The binder, a nanobody, covered a patch of strands and adjoining loops on a YecR family lipoprotein from Pasteurellaceae, where aromatic rings lay among glutamines and acidic side chains. All structures and outcomes described here came from computation, and none was measured in an experiment.

Target sequence: MKKLLMAACIVGLLTACASEQKRYVATGGSKADGVINLSYEQRYYERSSPNPNQGLRLAQKRCRQWGYQNAERFSGHTSKCNQVRGHKCLSYLITVQYQCF

Starting binder: QVQLQESGGGLVQPGGSLRLSCAASGSISRINAMGWYRQAPGKQREPVAISFSGGRTKYAEPVKGRFTISRDNAQNKVYLQMNSLKPEDTAVYYCWLLPYGRTTASWGQGTQVTVSS

Predicted structure:
């Protein structure tokens, strides 16, 4: 009984670890310079990140609304502490950038 | 503050070639991208060629196969080789530089390219 529950929980955790899927949201940019900032919040205990294709489609849509044709993701990301308790950061705002072209 | 200086524009016949140069000077932090935009009279400024840090390049569709962007990272220069020029390529060409982590780029003053018989 416990072994079945633990096995189902472990398998369920692996397959359901993305049950709360994070999403990129537009948090900034510059139309004149053709830059889009996309961000999401990540709590200190989380390892999930948004679907890269969701981010790409959002950036492309924003770029096209500005009159560009497409978007290309810059390498890397920035991380900023979003919530603090005492000396500990509880969550991070993770930002990636796209170049419109 | 970054200053950009373009050179190499001019008048050329259809089918001809030009090479644009852009030198960056001033307080230059890590560069995320450099490249070229252009603006024809009465039209919006549009990207032409972009060189990303890491070596990837992107071109606007009308110039693919005819234009080549290259970089000298040691001297913070970017070049645009323009071959098989057409009257439609007539525009002011602007050098452009985006520092790492910034959303606001530096822009040059522009150099005129005129393709005419």
């Amino acid at each position: 009984m416990k072994k079945l529950l633990m096995a189902a929980c472990i398998v369920g955790l692996l397959t359901a670890c993305a049950s709360e899927q994070k999403r990129y949201v537009a948090t900034g940019g510059s139309k004149a310079d053709g830059v889009i900032n996309l961000s999401y919040e990540q709590r200190y205990y989380e390892r999930s990140s948004p679907n890269p294709n969701q981010g790409l489609r959002l950036a492309q849509k924003r770029c096209r609304q500005w009159g560009y044709q497409n978007a290309e993701r810059f390498s890397g990301h920035t991380s900023k502490c979003n919530q603090v308790r005492g000396h500990k950061c509880l969550s991070y705002l993770i930002t990636v950038q796209y170049q419109c072209f | 503050q970054v200053q950009l200086q373009e050179s190499g524009g001019g008048l050329v016949q259809p089918g001809g070639s030009l090479r644009l140069s852009c030198a960056a000077s001033g307080s230059i932090s890590r560069i995320n991208a450099m490249g070229w935009y252009r603006q024809a009279p009465g039209k919006q400024r549009e990207p032409v060629a972009i060189s990303f840090s890491g070596g990837r390049t992107k071109y606007a569709e009308p110039v693919k196969g005819r234009f080549t962007i290259s970089r000298d990272n040691a001297q913070n220069k970017v070049y645009l080789q323009m071959n098989s020029l057409k009257p439609e390529d007539t525009a002011v060409y602007y050098c452009w530089l985006l520092p790492y982590g910034r959303t606001t780029a530096s822009w040059g003053q522009g150099t005129q390219v005129t393709v005419s018989s």

Residues are numbered sequentially along each chain, without an antibody numbering scheme. At the outset, all three binder CDRs touched target Phe74, CDR2 formed salt bridges with target Glu72, and framework residues reached target Ala32, Asp33, Tyr68, Gln99 and Phe101. Every change below was made in the binder, on the best design so far.

## Step 1: Lys58His + Arg102Gly

With Lys58His + Arg102Gly, predicted binding suffered. In CDR2, Lys58 had formed a salt bridge with target Glu72 and lain against target Phe101, while the backbone of CDR3 Arg102 had hydrogen-bonded to target Gln97. The variant could not be placed reliably. Lost charge or a looser loop may have been responsible.

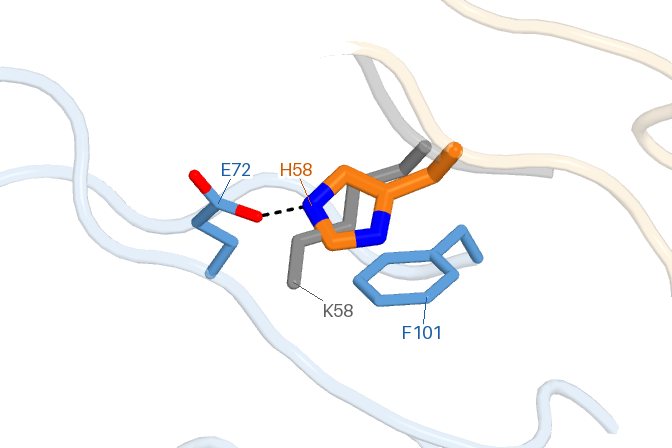
Lys58His near target Glu72 and Phe101, with the old side chain in gray, the new one in orange and target residues in blue. In every panel, a dashed line is a polar contact in that particular model; the discussion ignores those that don't recur across predictions.

## Step 2: Asn32Phe

Once Asn32Phe was introduced, computed affinity fell. Asn32, in CDR1, had rested on target Phe74. The variant's position was uncertain, so it could only be inferred that a large nonpolar ring suited this spot poorly.

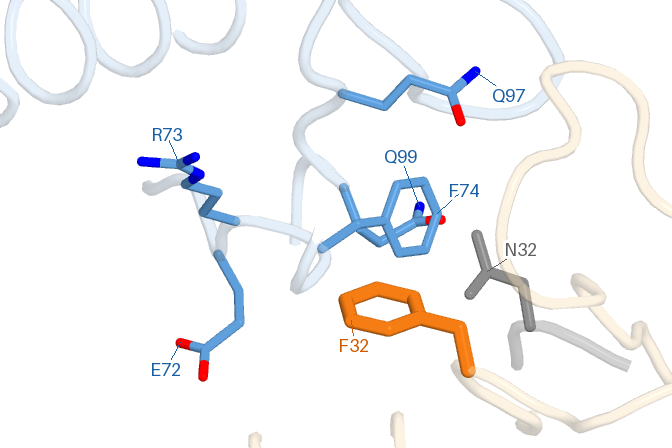
Asn32Phe with target Glu72, Arg73, Phe74, Gln97 and Gln99.

## Step 3: Phe52Trp

If tested, Phe52Trp would be expected to trail the best design so far. CDR2 Phe52 had nestled among target Glu72, Phe74 and Gln99. No dependable binding mode emerged for tryptophan, whose larger ring may not have fitted.

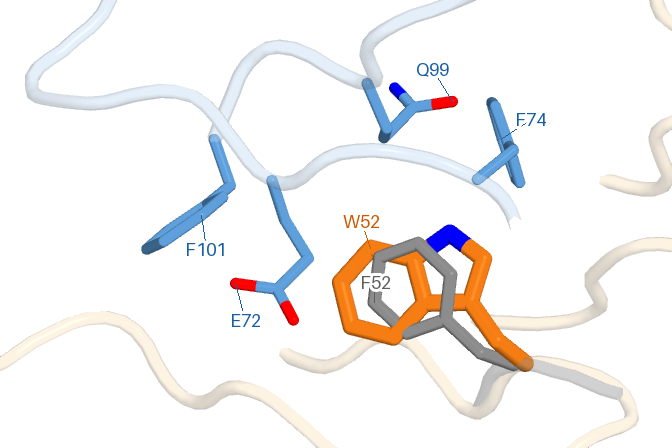
Phe52Trp, laid onto the earlier design's pose, with target Glu72, Phe74, Gln99 and Phe101.

## Step 4: Asn32Thr + Gly101Asp

Carrying Asn32Thr + Gly101Asp, the binder formed a weaker modelled interaction. Asn32 had contacted target Phe74, and CDR3 Gly101 had only grazed target Gln97. The variant's docking was too uncertain to reveal a cause.

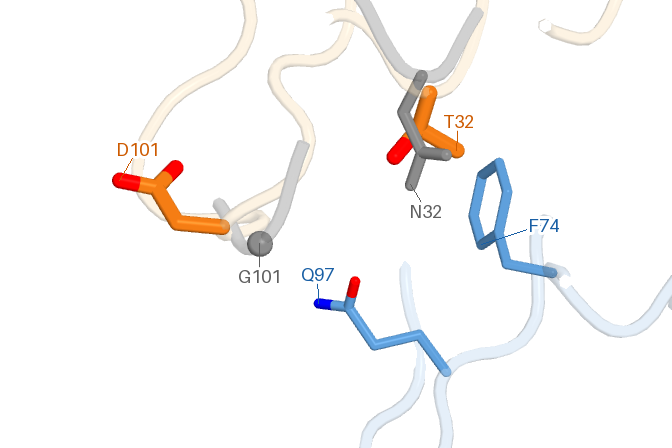
Asn32Thr + Gly101Asp, laid onto the earlier design's pose, with target Phe74 and Gln97.

## Step 5: Ile50Tyr

For Ile50Tyr, expected binding was on par with the best design so far. CDR2 Ile50 had touched target Gln99; tyrosine also reached target Phe101 and hydrogen-bonded to the backbone of target Cys100. Framework Tyr37 and Arg45 lost their hydrogen bonds, however, possibly cancelling the gain. The starting design was retained.

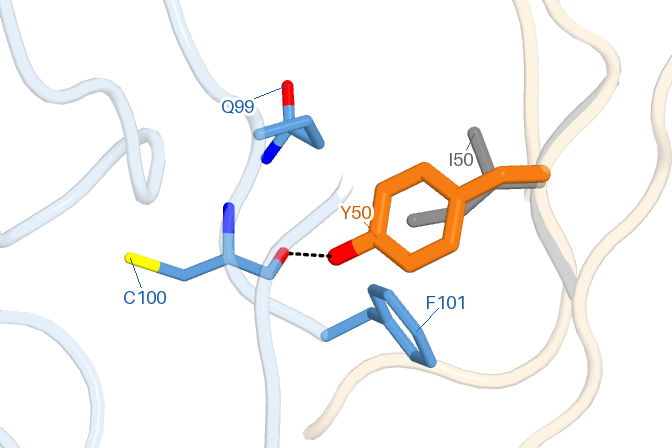
Ile50Tyr with target Gln99, Cys100 and Phe101.

## Step 6: Asn32Asp

With Asn32Asp, predicted binding improved greatly, and the change was carried forward. Aspartate kept asparagine's contact with target Phe74, touched target Ser75 and hydrogen-bonded to the backbone of target Ser75 and Gly76. A carboxylate accepts hydrogen bonds well from backbone amides, which probably anchored CDR1 to this loop. Binder Arg45 also traded its bond to target Ala32 for a salt bridge with target Asp33.

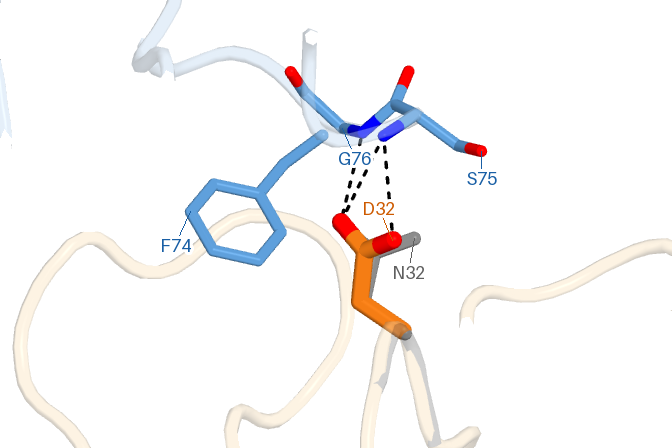
Asn32Asp with target Phe74, Ser75 and Gly76, the old binder laid onto the new pose.

## Step 7: Lys58His + Leu98Ile

When Lys58His + Leu98Ile was introduced, computed affinity dropped. Histidine replaced the salt bridge to target Glu72 with a hydrogen bond, while isoleucine, in CDR3, met target Phe74 as leucine had. Binder Asp32 lost its bond to target Gly76. Both variants containing His58 had now fared worse, but neither isolated it.

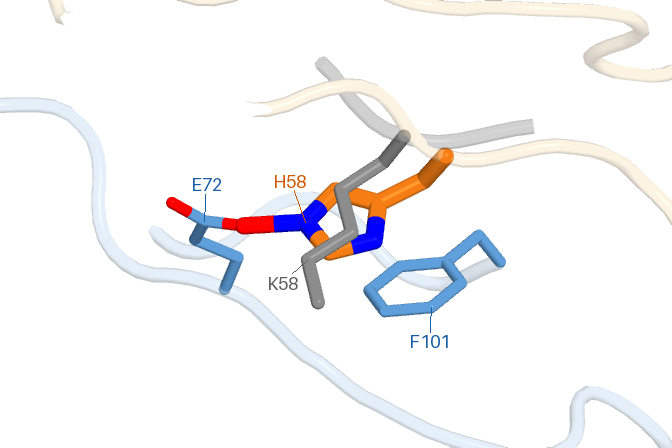
Lys58His with target Glu72 and Phe101.

## Step 8: Ala105Lys

In a test, Ala105Lys should come out ahead of the best design so far, according to the prediction. Ala105, in CDR3, no longer had a steady partner, whereas lysine hydrogen-bonded to target Gln99. Its length and terminal amine plausibly let it bridge a gap that alanine could not. The change was kept alongside Asp32.

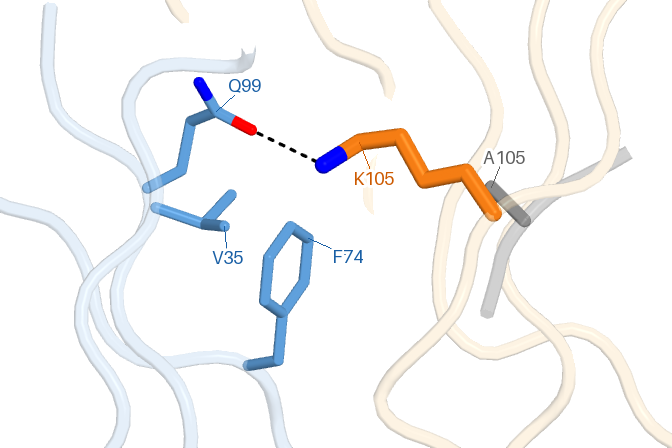
Ala105Lys with target Val35, Phe74 and Gln99.

## Step 9: Arg56Tyr + Gly101Tyr

Bearing Arg56Tyr + Gly101Tyr, the binder roughly matched the best design so far in modelled binding. In CDR2, Tyr56 offered target Glu72 a hydrogen bond in place of arginine's salt bridge. Binder Tyr101, like glycine, only skimmed target His77 and Thr78, although binder Tyr100 gained a backbone hydrogen bond with target His77. Gains and losses may have balanced, and the pair was not adopted.

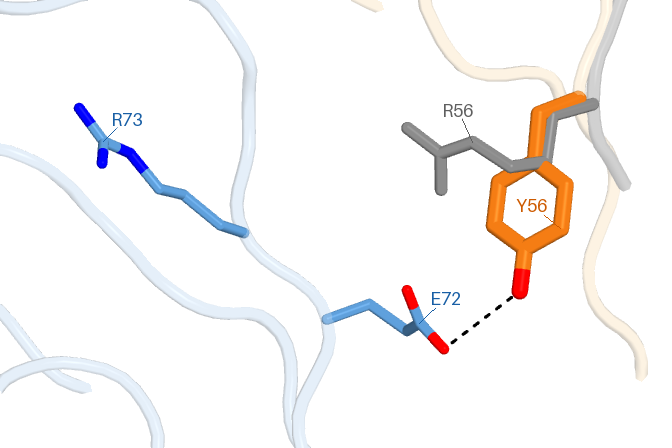
Arg56Tyr with target Glu72 and Arg73.

## Step 10: Asp32Leu

For Asp32Leu, expected binding was far weaker. Leucine still lay against target Phe74, but the hydrogen bonds to target Ser75 and Gly76 vanished, and binder Tyr100 came away from the same residues. This suggested that polar anchoring mattered more here than hydrophobic contact.

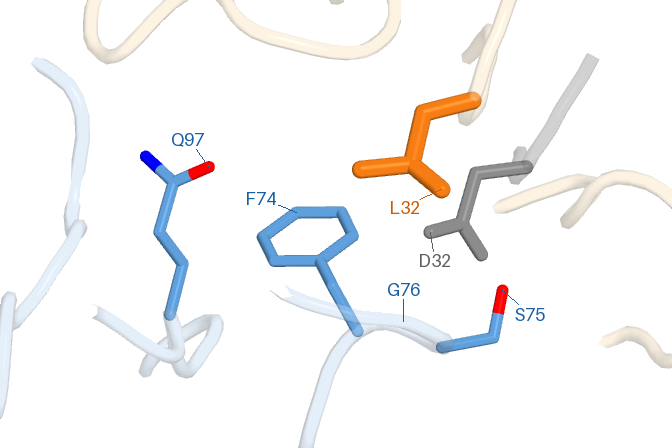
Asp32Leu with target Phe74, Ser75, Gly76 and Gln97.

## Step 11: Leu98Lys

Under Leu98Lys, predicted binding was essentially unaffected. Lysine preserved leucine's contact with target Phe74 and added a hydrogen bond to target Gln97. The cost of partly burying a charge may have offset that bond, and leucine was retained.

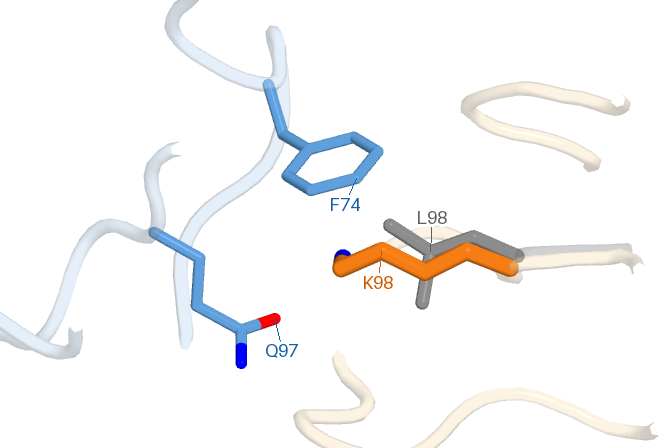
Leu98Lys with target Phe74 and Gln97.

## Step 12: Thr104Arg

With Thr104Arg in place, computed affinity held about steady. Neither residue at this CDR3 position engaged the target consistently, which probably explained the indifference. The change was not kept.

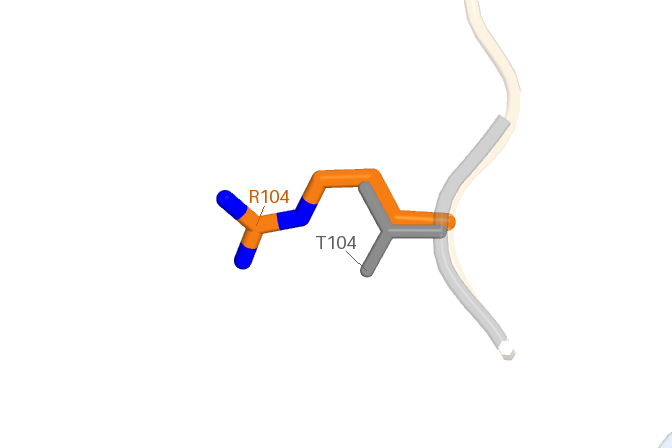
Thr104Arg, with no target residue close enough to be drawn.

## Step 13: Leu98Arg + Gly101Pro

If tested, Leu98Arg + Gly101Pro would be expected to fall behind the best design so far. Arginine stayed on target Phe74 and hydrogen-bonded to target Gln97, but proline lost glycine's light contact with target Gly76 through Thr78. Binder Tyr100 left target Ser75, and binder Thr103 lost its backbone bond to target Gln97. Either change could have distorted CDR3.

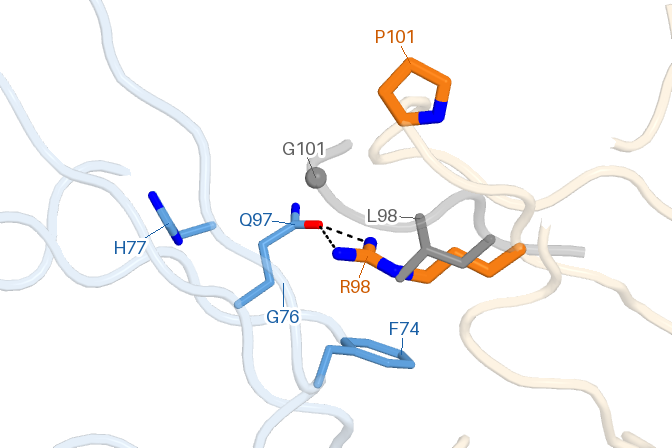
Leu98Arg + Gly101Pro with target Phe74, Gly76, His77 and Gln97.

## Step 14: Tyr100Glu

Carrying Tyr100Glu, the binder formed a far weaker modelled interaction. The CDR3 tyrosine had covered target Ser75 and Gly76, whereas glutamate merely brushed target Ser75. A flat ring probably suited this exposed stretch of backbone better than a flexible, charged chain.

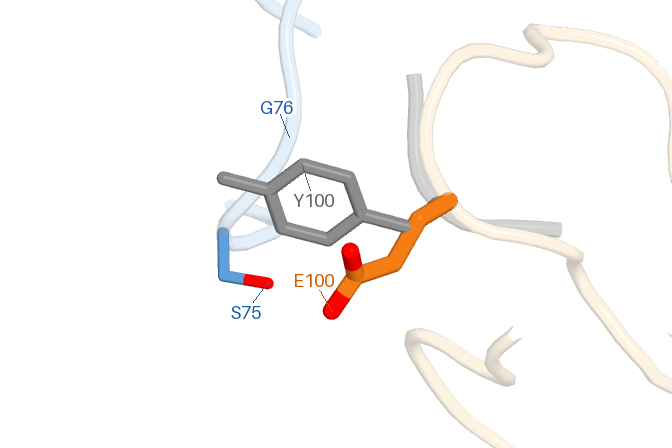
Tyr100Glu with target Ser75 and Gly76.

## Step 15: Ala33Leu

For Ala33Leu, expected binding was weaker than that of the best design so far. CDR1 Ala33 had sat against target Phe74. Leucine reached target Gln99 as well, but the binder shifted, and its Asp32 lost contact with target Phe74 and the bond to target Gly76. The added bulk apparently displaced this neighboring anchor.

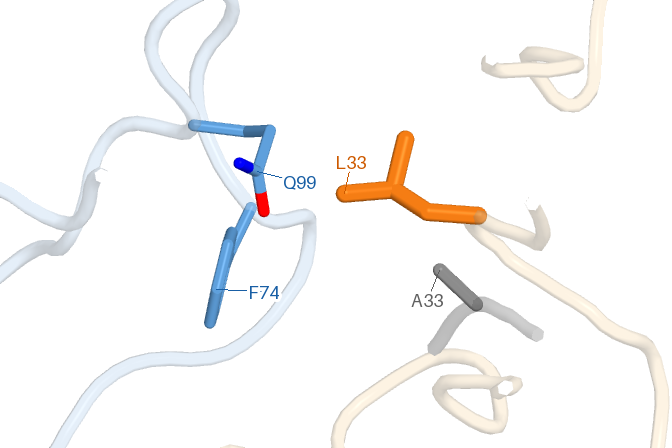
Ala33Leu with target Phe74 and Gln99.

## Step 16: Ile50Thr + Tyr59Phe

With Ile50Thr + Tyr59Phe, predicted binding improved, and both CDR2 changes were carried forward. Where isoleucine had pressed on target Gln99, threonine only grazed it and target Phe74, and binder Phe52 now met target Gln99. Residue 59 remained at the fringe of target Phe101, while binder Lys58 lost its salt bridge to target Glu72. These contacts did not clearly explain the gain, and neither change could be credited alone.

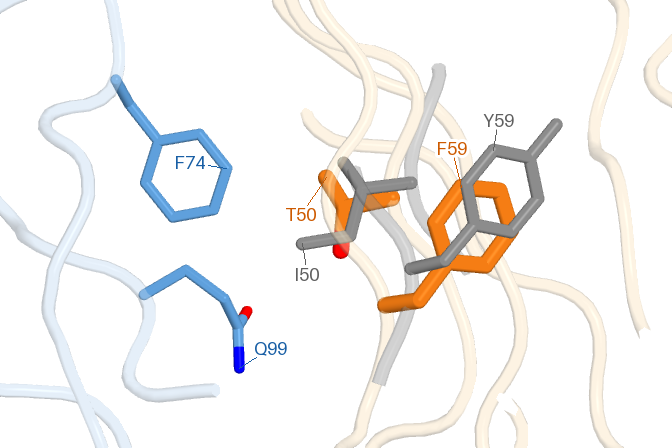
Ile50Thr + Tyr59Phe with target Phe74 and Gln99.

## Step 17: Leu98Lys

When Leu98Lys was introduced on this new background, computed affinity fell. Lysine again kept the contact with target Phe74 and hydrogen-bonded to target Gln97, and binder Lys58 regained its salt bridge. The contacts left unexplained why a previously neutral change now carried a cost.

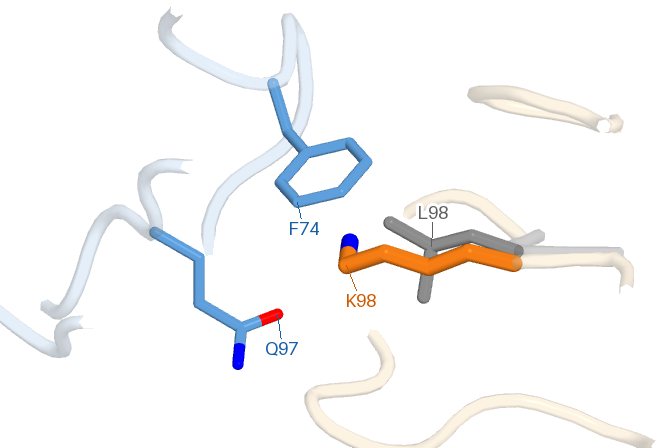
Leu98Lys with target Phe74 and Gln97.

## Step 18: Tyr100Ser

In a test, Tyr100Ser would be predicted to finish far behind the best design so far. Serine made no lasting contact where tyrosine had covered target Ser75 and Gly76. Binder Asp32 also lost its packing and its bond to the backbone of target Ser75, though it formed another hydrogen bond to that residue. The ring seemed both to cover the loop and to help seat the aspartate.

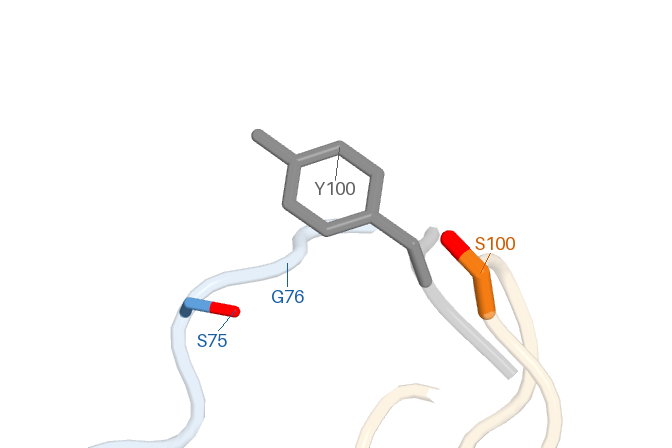
Tyr100Ser with target Ser75 and Gly76.

## The final design and the target's preferences

The best design overall carried Asn32Asp + Ile50Thr + Tyr59Phe + Ala105Lys. It had a confidently modelled interface and was predicted to bind far better than the starting nanobody.

Final binder: QVQLQESGGGLVQPGGSLRLSCAASGSISRIDAMGWYRQAPGKQREPVATSFSGGRTKFAEPVKGRFTISRDNAQNKVYLQMNSLKPEDTAVYYCWLLPYGRTTKSWGQGTQVTVSS

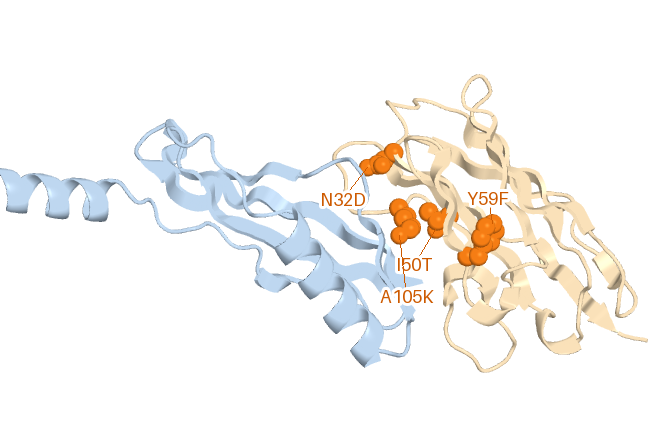
The final complex, with the target in pale blue, the binder in pale orange and side chains that differ from the start as orange spheres.

Above all, the predictions favored gripping target Ser75 and Gly76 with a short, acidic hydrogen-bond acceptor at binder position 32 and an aromatic ring at binder position 100. Around target Phe74, they favored closely fitting nonpolar side chains: binder Ala33, Phe52 and Leu98. Target Gln99 rewarded a long donor, binder Lys105, and Thr50 and Phe59 helped as a pair. The final interface also retained salt bridges from binder Arg45 to target Asp33 and from binder Arg56 to target Glu72, although the former was never varied and the latter was replaced without net loss in one paired change.

In the binder, the predictions argued against hydrophobic residues at position 32, extra bulk at 33 or 52, and trading the ring at 100 for a small or acidic side chain. A positive charge at 98 was at best neutral, and His58 appeared only in less favorable pairs. Additional contacts were no guarantee of improvement, particularly when the hold on the target's Ser75–Gly76 loop was disturbed.